Tracing an antibody interface on an SCP2 sterol-binding domain protein

The target is an SCP2 sterol-binding domain-containing protein from the bacterium Rubrobacter taiwanensis; domains of this family are known for holding lipids in a greasy cavity. The binder is an antibody Fv, a heavy and a light variable domain. No laboratory measurement stands behind what follows: the structures were modelled, and each effect was called from a structure prediction model's own judgment of the interface.

Target sequence: MKTDNVSRYKPGTGGSVSRYGSAAEYFDHISRNLDPERARGIKGTYLFDISGAGKWTADFRDGEVTIEEGETKEPECTIMAGEEDWLRLVSGELDPMSATMSGKLRMKGDMSKAMQLQKIL
Starting Fv, heavy then light: VH: QVQLLQSGAELVRPGSSVKISCKASGYTFTNFAMHWVKQRPGQGLEWIGQINLDTGDPHYNGNFRDKATLTADKSSSTAYMHLSSLTSEDSAVYFCARGTEKYAEYEYWGQGTLVTVSA VL: DIQMTQSPASLSVSVGETVTITCRASENVGKYLIWYQQKQGKSPQLLVYAVSKLADGVPSRFSGSGSGTQYSLKINSLQSEDFGSYYCQHFSFFNATFGAGTKLEIK

Here is the predicted structure of the unmutated complex.
């Protein structure tokens, strides 16, 4: 941890800096460190198609997730973005609604599943 | 500076079709979705749909799925809306509009294309 | 689908008066509430975004406010160029939805 004053401190002074250096790093982190409370109510199979990086299949089970590289199952919902935009989304730098409106975030399949992902973005 | 220039007014008969163009300039065409909005005379604004200009994939308001078809030509930086099986209810001004990355707002609008469906 | 109820439908007012236009959403729309001004025969123009942020070049006599399902646009000391129609709007992942509009007429 780069900061020692956790009880009072807001991490990082540069709010535009991504927490992850790549999409692969993000999905590896989430596969091991997903907060069950934030993931509550997310269920189903998602495909994350991150252009410039790769694809990941995620199975959410109401607070738990299993993530595999590649398209390993038929997804109920597909999420598409470029790698740079994805990293901005997961860092909070890019607003998900504005990304959808600008076409930087695309969603196909079960739209109720797409709405559930807001909890972790 | 960003500009959206639409094709000219159309006078058409019921049952025919029309294709409206929206030529974009002043930005990278494929970086933003193009949206379309209908306004009947003396009425409010009604969202028709959007098209992702990088993939060509459209998404429609359900009321327009059987009425409008959205396409684009990347080489000319031009978006199109095709309206089919025209009736008097389709007489309106049609706008194209581009969003931003900030919040879900339309900062840039075309000048509008008047479509008049007359027997 | 989210419904946007805008009121009043029209107002007849004089220059110098203060006007409040309201927009009620059928569910919480958060910060995704936008206001447009449209002069007769022209395209809509962005006025307020993110509930309360003024677009570039918009005079400070305009202000937006609200949260949850209730939002307002206030125009202090109306000027002659402020007459026209006003629309609220929100955007969801799939759709944009506009209010029915408020026509502001000179008295």
């Amino acid at each position: 941890m780069k900061t020692d004053n956790v009880s009072r401190y807001k991490p990082g002074t540069g709010g535009s800096v991504s927490r992850y250096g790549s999409a692969a790093e993000y999905f590896d982190h989430i596969s091991r460190n997903l907060d069950p409370e934030r993931a509550r109510g997310i269920k189903g199979t998602y495909l994350f198609d991150i252009s410039g990086a790769g694809k990941w299949t995620a199975d959410f089970r109401d607070g738990e997730v299993t993530i595999e590289e590649g398209e390993t199952k038929e997804p109920e919902c597909t999420i598409m973005a470029g790698e740079e935009d994805w990293l901005r989304l997961v860092s909070g730098e890019l607003d998900p609604m504005s990304a959808t409106m600008s076409g930087k975030l695309r969603m196909k399949g079960d739209m109720s599943k797409a709405m559930q992902l807001q909890k972790i973005l | 500076q960003v500009q959206l220039l639409q094709s000219g007014a159309e006078l058409v008969r019921p049952g025919s079709s029309v294709k409206i163009s929206c030529k974009a300039s002043g930005y990278t065409f494929t970086n933003f979705a193009m949206h379309w909005v209908k306004q009947r005379p003396g009425q409010g604004l009604e969202w028709i749909g959007q098209i992702n200009l990088d993939t060509g994939d459209p998404h429609y308001n359900g009321n327009f799925r059987d009425k409008a078809t959205l396409t684009a030509d990347k080489s000319s930086s031009t978006a199109y809306m095709h309206l089919s099986s025209l009736t008097s209810e389709d007489s309106a001004v049609y706008f194209c509009a581009r969003g931003t990355e900030k919040y879900a707002e339309y900062e840039y609008w075309g000048q509008g294309t008047l479509v008049t469906v007359s027997a | 689908d989210i419904q946007m109820t805008q009121s009043p439908a029209s107002l007849s007012v004089s220059v110098g008066e203060t006007v409040t236009i309201t927009c009620r959403a059928s569910e919480n729309v958060g910060k995704y509430l936008i206001w447009y001004q449209q002069k007769q025969g022209k395209s809509p123009q962005l006025l307020v975004y993110a509930v309360s942020k003024l677009a570039d070049g918009v005079p400070s006599r305009f202000s937006g406010s609200g949260s949850g399902t209730q939002y307002s646009l206030k125009i202090n000391s109306l000027q002659s160029e402020d007459f026209g129609s006003y629309y609220c709007q929100h955007f969801s992942f799939f759709n944009a939805t506009f209010g029915a509009g408020t026509k502001l007429e000179i008295k």

Residues are numbered sequentially along each chain, not by an antibody scheme. The site on the target combines helical segments (Arg88, Pro96 to Ser102, Met111 to Gln118), a strand (Arg106 to Lys108) and connecting loops (Glu93 to Asp95, Gly103 to Leu105). Methionines make much of it greasy. Arg88, Lys104 and Arg106 bring positive charge, and Asp95 brings negative charge. Each mutant was built on the working design, the best found up to that point.

1. The first mutant carried heavy-chain asparagine 52 to threonine, in CDR-H2, and lysine 102 to tyrosine, in CDR-H3. Predicted target binding was preserved, with no clear difference, and the working design stayed as it was. Asn52 had hydrogen-bonded through its side chain to the backbone of target Gly103 and lain against target Arg106; Thr52 kept only the packing, now on both residues. Lys102 had used its backbone to bond target Ser98, whereas Tyr102 made only faint contact there. Heavy Thr100 gained a backbone bond to Ser98 as Ala104 lost one, an exchange that may have helped even things out.

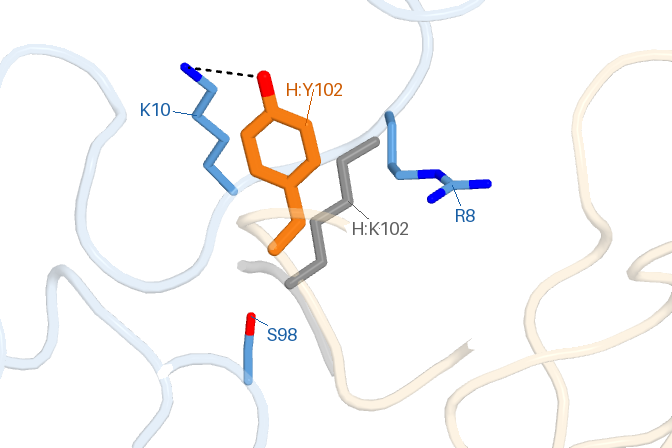
Heavy-chain lysine 102 to tyrosine near target Arg8, Lys10 and Ser98, with the old binder laid onto the new pose; the old side chain is gray, the new one orange and the target residues blue. These views use one predicted model apiece and draw its polar contacts as dashes; the text counts only contacts that most of the models share.

2. Next came heavy-chain tyrosine 106 to glutamate, in CDR-H3, and light-chain phenylalanine 93 to tyrosine, in CDR-L3. The binder was predicted to underperform the working design, which was kept. Tyr106 had packed on target Met101, and Phe93 had sat among target Pro96, Met97, Met107, Met115 and Gln118. The model gave no reliable placement for the mutant, so its new contacts cannot be read. Putting a charge and an extra hydroxyl against largely greasy surroundings probably cost something, but the two effects cannot be separated.

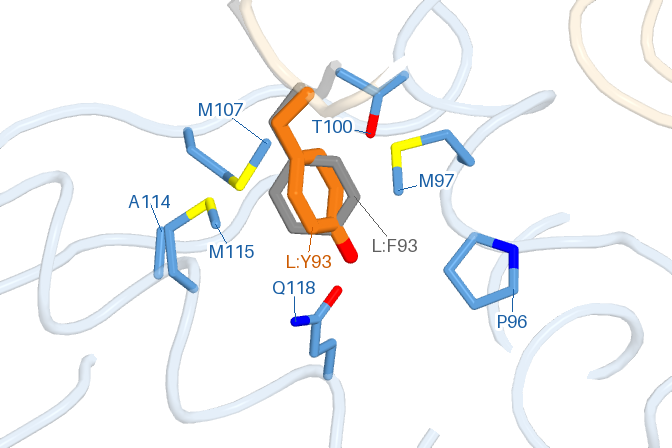
Light-chain phenylalanine 93 to tyrosine, with target Pro96, Met97, Thr100, Met107, Ala114, Met115 and Gln118.

3. Four mutations were then combined: heavy-chain alanine 33 to tyrosine (CDR-H1) and alanine 104 to phenylalanine (CDR-H3), with light-chain phenylalanine 91 to methionine and phenylalanine 93 to aspartate (both CDR-L3). The prediction was a probable impairment, and the working design stood. Ala33 had packed on target Ser102 and shared a backbone bond with it; Ala104 had made a backbone bond to target Ser98; Phe91 had covered target Thr100 and Met101. The mutant's pose was too uncertain to show what replaced these contacts. Aspartate's charge is a poor match for the methionines around position 93, a likely contributor among four changes.

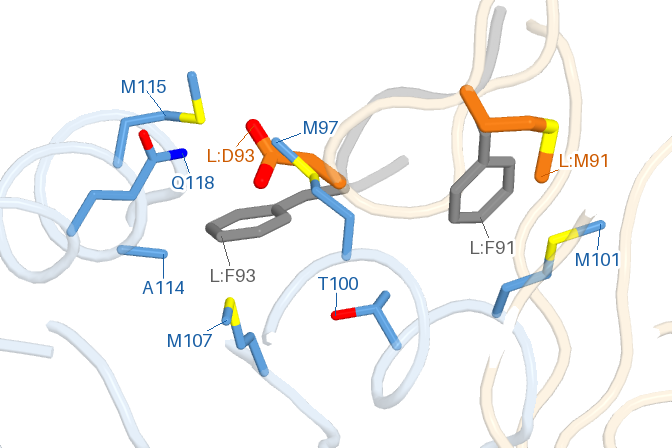
Light-chain phenylalanine 93 to aspartate and phenylalanine 91 to methionine, laid onto the earlier pose, with target Met97, Thr100, Met101, Met107, Ala114, Met115 and Gln118.

4. Heavy-chain glycine 99 to glutamine, in CDR-H3, was paired with light-chain phenylalanine 91 to tryptophan, in CDR-L3. With both in the sequence, affinity was predicted to be lower, and neither was carried forward. Gly99 had only grazed target Met101, while Phe91 had packed on Thr100 and Met101. Both replacements are larger, and crowding is a plausible cause, though the model offered no dependable pose in which to check it.

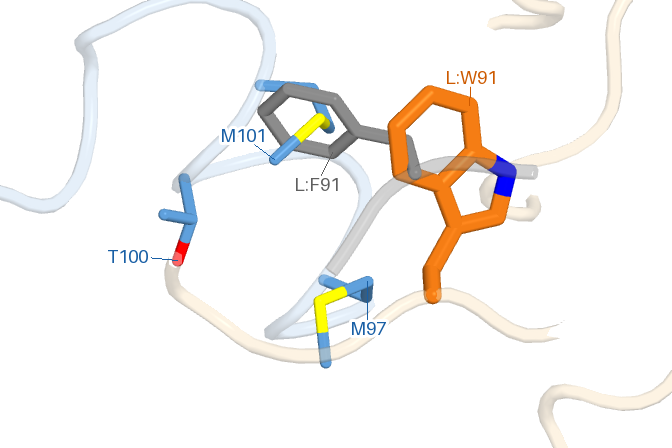
Light-chain phenylalanine 91 to tryptophan, with target Met97, Thr100 and Met101.

5. This mutant had heavy-chain histidine 35 to aspartate, in CDR-H1, and aspartate 57 to asparagine, in CDR-H2. Predicted target binding was diminished, so the working design was unchanged. His35 had packed on target Met101 and hydrogen-bonded to its backbone through the side chain; Asp57 had formed a salt bridge with target Arg106. Asparagine is neutral and cannot keep that salt bridge, which may explain part of the loss. The new arrangement was not confidently modelled, leaving the share due to Asp35 open.

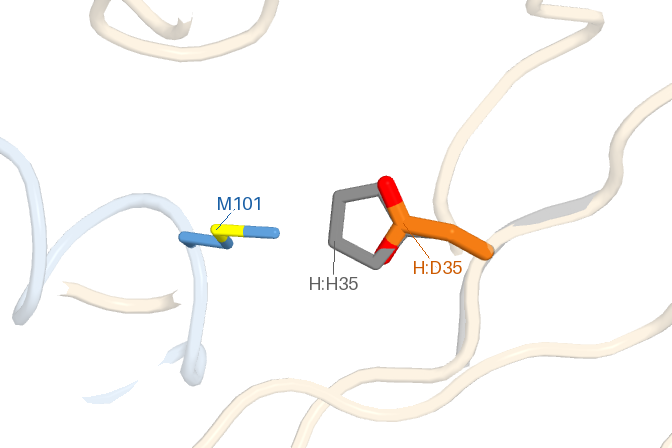
Heavy-chain histidine 35 to aspartate, laid onto the earlier pose, with target Met101.

6. Four positions changed here: heavy-chain glutamate 101 to histidine and glutamate 105 to phenylalanine (both CDR-H3), and light-chain tyrosine 32 to asparagine (CDR-L1) and phenylalanine 93 to valine (CDR-L3). The binder was expected to underperform the working design, which remained in place. Glu101 had made salt bridges with target Arg88 and Lys104, and Tyr32 had hydrogen-bonded to target Asp95 while packing on it and Met97. Glu105 had only skimmed Met101. Histidine cannot supply glutamate's negative charge, a probable handicap beside two basic residues, but with no trustworthy pose the four effects stay entangled.

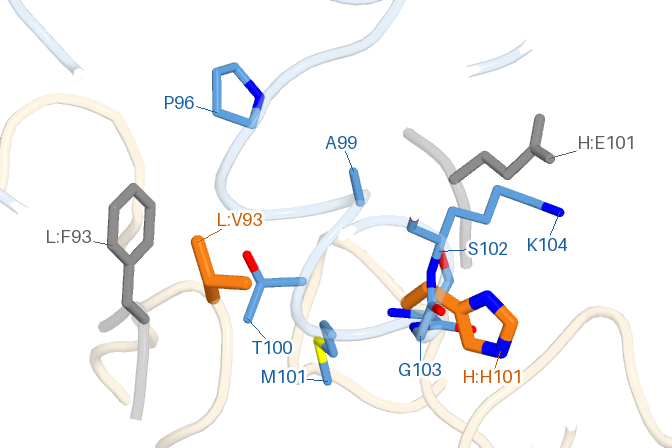
Light-chain phenylalanine 93 to valine and heavy-chain glutamate 101 to histidine, laid onto the earlier pose, with target Pro96, Ala99, Thr100, Met101, Ser102, Gly103 and Lys104.

7. Heavy-chain histidine 35 to valine, in CDR-H1, was tested with light-chain phenylalanine 94 to valine, in CDR-L3. The prediction was a probable wash, and the working design was retained. Val35 lost the hydrogen bond and most of the contact with target Met101, while Val94 still packed on target Met111 and Met115. Nearby, heavy Ala33 moved its backbone pairing from Ser102 to Met101 and light Phe93 reached Leu105, but heavy Asn52 and Tyr106 lost contacts. Gains and losses may roughly have cancelled.

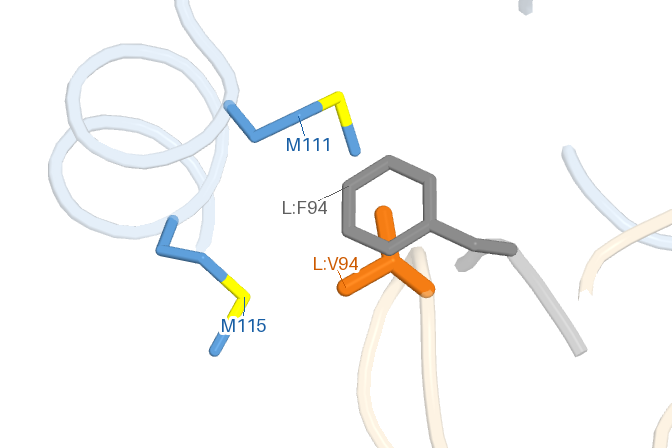
Light-chain phenylalanine 94 to valine, with target Met111 and Met115.

8. The next set comprised heavy-chain threonine 100 to histidine and alanine 104 to proline (both CDR-H3), with light-chain phenylalanine 94 to tyrosine and alanine 96 to serine (both CDR-L3). With these in the sequence, affinity was predicted to be higher, and all four entered the working design. His100 gained a backbone bond to target Ser98. Pro104 exchanged such a bond for packing on Asp95, Met97 and Ser98. Tyr94 packed on Thr100, Met107 and Met111, and its side chain bonded the backbone of Met107; Ser96, like Ala96, had no steady contact. Heavy Asp57 lost its salt bridge with Arg106, and Glu101 kept Arg88 but lost Lys104. Tyrosine's pairing of an aromatic ring with a polar hydroxyl may have helped, although no single mutation can be credited.

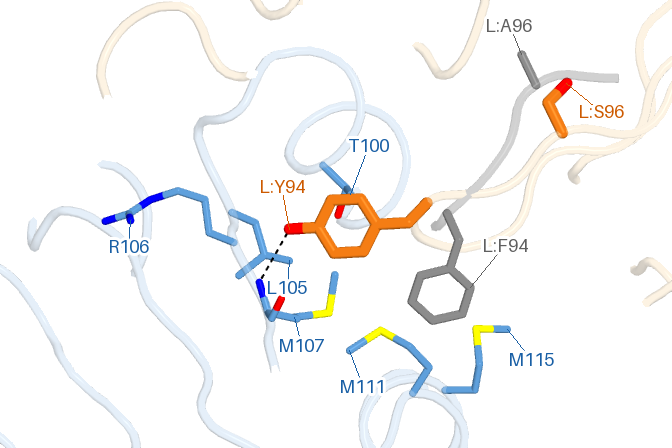
Light-chain phenylalanine 94 to tyrosine and alanine 96 to serine, with target Thr100, Leu105, Arg106, Met107, Met111 and Met115.

9. Two neighbors in CDR-L3 were changed together: light-chain phenylalanine 93 to leucine and tyrosine 94 to phenylalanine. Predicted target binding was greatly diminished, and the working design held. Phe93 had by now packed against seven target residues, from Pro96 to Gln118, and Tyr94 had its bond to the Met107 backbone. Phenylalanine has no hydroxyl with which to keep that bond, and leucine has no aromatic ring. Either loss could matter; the mutant's pose was too unsure to weigh them.

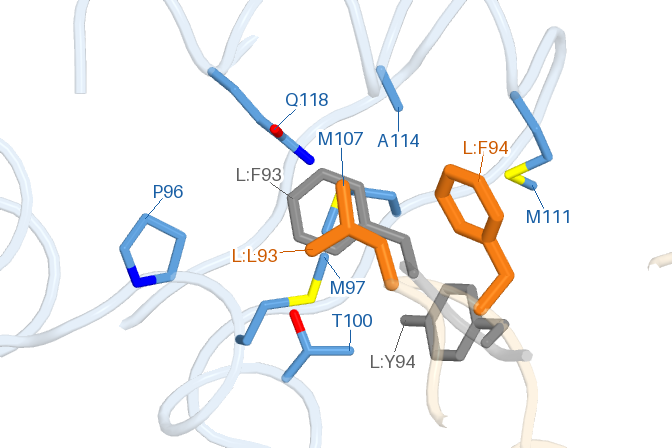
Light-chain phenylalanine 93 to leucine and tyrosine 94 to phenylalanine, with target Pro96, Met97, Thr100, Met107, Met111, Ala114 and Gln118.

10. Heavy-chain glutamate 105 to tyrosine, in CDR-H3, was combined with light-chain phenylalanine 91 to valine, in CDR-L3. The binder was predicted to outperform the working design by a wide margin, and both mutations were carried forward. The contacts do not account for so large a gain. Tyr105, like Glu105, only brushed target Met101, and Val91 packed on Met101 without the Met97 contact Phe91 had made. Removing a negative charge beside a greasy methionine may have helped, but that is a tentative reading.

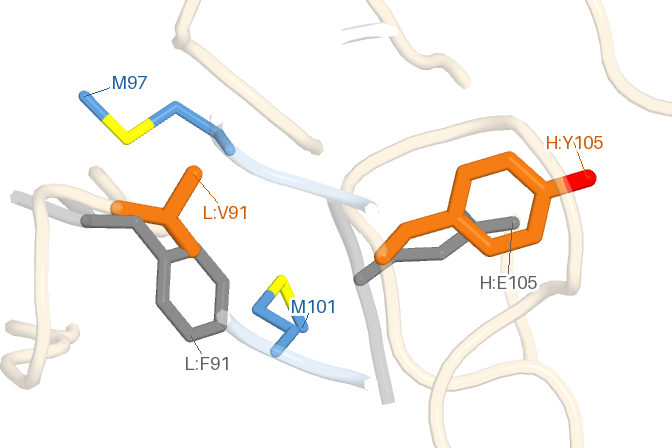
Light-chain phenylalanine 91 to valine and heavy-chain glutamate 105 to tyrosine, with target Met97 and Met101.

11. This mutant joined heavy-chain phenylalanine 32 to asparagine and histidine 35 to leucine (both CDR-H1), tyrosine 103 to histidine (CDR-H3), and light-chain tyrosine 32 to isoleucine (CDR-L1). The prediction was a probable and large impairment; the working design was kept. Asn32 hardly reached target Ser102, on which Phe32 had packed, and Leu35 lost its hold on Met101. Ile32 lost all steady contact with Asp95 and Met97, and, being purely hydrocarbon, cannot hydrogen-bond Asp95 through its side chain. His103 kept the backbone bond to Ser98, so that contact at least does not explain the drop.

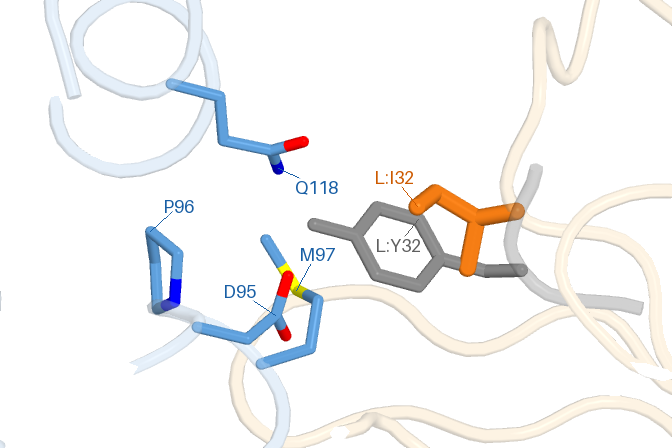
Light-chain tyrosine 32 to isoleucine, with target Asp95, Pro96, Met97 and Gln118.

12. Heavy-chain phenylalanine 32 to tryptophan (CDR-H1), glutamate 101 to leucine and proline 104 to leucine (both CDR-H3) were joined by light-chain serine 92 to aspartate (CDR-L3). With all four present, affinity was predicted to be much lower, and the working design did not change. Phe32 had packed on target Ser102, Glu101 had paired with Arg88, and Pro104 had covered Asp95, Met97 and Ser98; Ser92 had scarcely met Met97. Leucine carries no charge to pair with Arg88, one likely cost among several, though no firm pose emerged to confirm it.

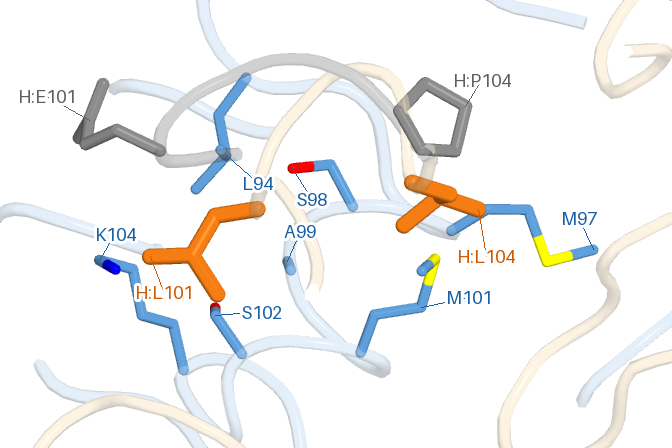
Heavy-chain glutamate 101 to leucine and proline 104 to leucine, laid onto the earlier pose, with target Leu94, Met97, Ser98, Ala99, Met101, Ser102 and Lys104.

13. Two neighbors in CDR-H2 were changed: heavy-chain aspartate 57 to glutamate and proline 58 to threonine. Predicted target binding was enhanced, and both joined the working design. Asp57 had been without steady contact since its salt bridge was lost, and Glu57 formed one with target Arg106. Glutamate keeps the negative charge on a longer side chain, which may have helped it reach. Position 58 touched nothing steadily before or after, and heavy Gln50 lost a side-chain bond to the Thr100 backbone.

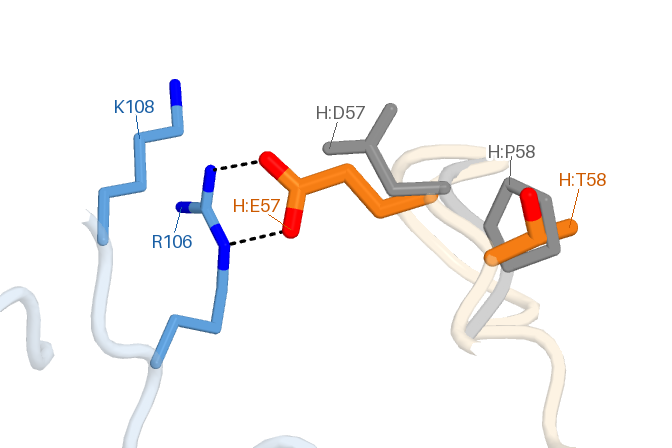
Heavy-chain aspartate 57 to glutamate and proline 58 to threonine, with target Arg106 and Lys108.

14. Heavy-chain tyrosine 103 to leucine, in CDR-H3, accompanied light-chain serine 92 to phenylalanine, in CDR-L3. The binder was predicted to perform like the working design, which therefore stood. Leu103 kept the backbone bond to target Ser98, and Phe92 packed on Met97, Met115 and Gln118, greasy company that suits an aromatic ring. Against that, light Val91 lost Met97 and Met101, heavy His100 lost its bond to Ser98, and heavy Lys102 came close to the like-charged Arg88. These losses may have offset the new packing.

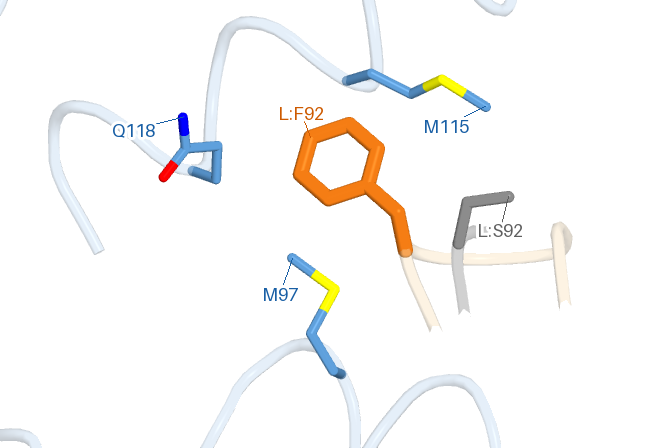
Light-chain serine 92 to phenylalanine, with target Met97, Met115 and Gln118.

The overall best was thus the working design left by the thirteenth mutant, predicted to be far better than the starting Fv.

Final Fv, heavy then light: VH: QVQLLQSGAELVRPGSSVKISCKASGYTFTNFAMHWVKQRPGQGLEWIGQINLDTGETHYNGNFRDKATLTADKSSSTAYMHLSSLTSEDSAVYFCARGHEKYPYYEYWGQGTLVTVSA VL: DIQMTQSPASLSVSVGETVTITCRASENVGKYLIWYQQKQGKSPQLLVYAVSKLADGVPSRFSGSGSGTQYSLKINSLQSEDFGSYYCQHVSFYNSTFGAGTKLEIK

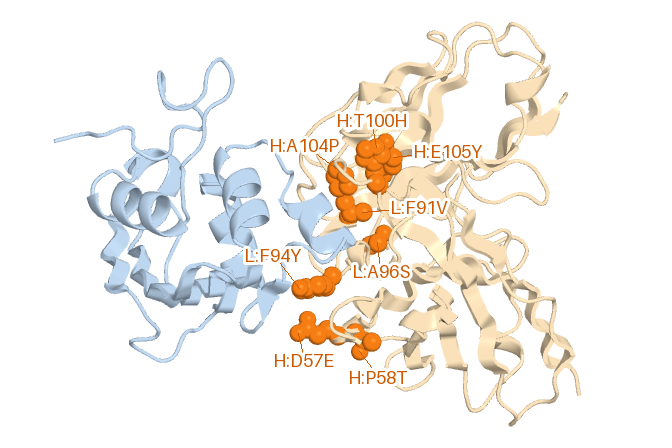
The whole final complex, target pale blue and binder pale orange, with the side chains that differ from the start shown as orange spheres.

What this target seems to want is a greasy, partly aromatic center with charges matched around it. The predictions favor phenylalanine at light 93, among the methionines; tyrosine, aspartate, valine and leucine there all appeared in weaker mutants, though always with other changes. They favor tyrosine at light 94, with valine possibly tolerated in the starting design, and tyrosine at light 32, which both packs and bonds to Asp95. At light 91, valine came with a large gain, while methionine and tryptophan came with losses.

On the heavy chain, the predictions favor acids facing the basic residues: glutamate at 101 for Arg88 and at 57 for Arg106. Neutral asparagine at 57, and histidine or leucine at 101, are best avoided. Proline at 104 and tyrosine at 105 accompanied gains, but phenylalanine at either position sat in a weaker mutant, so bulk or aromaticity alone is no guide. Phenylalanine at 32 and histidine at 35 look worth keeping, although valine at 35 was once neutral. Heavy 103 reaches Ser98 through its backbone, and leucine was accepted there. Acids facing the methionines are a poor bet: every mutant that introduced one there was predicted to be weaker. Because mutations were always made in groups, each of these preferences remains provisional until tested alone.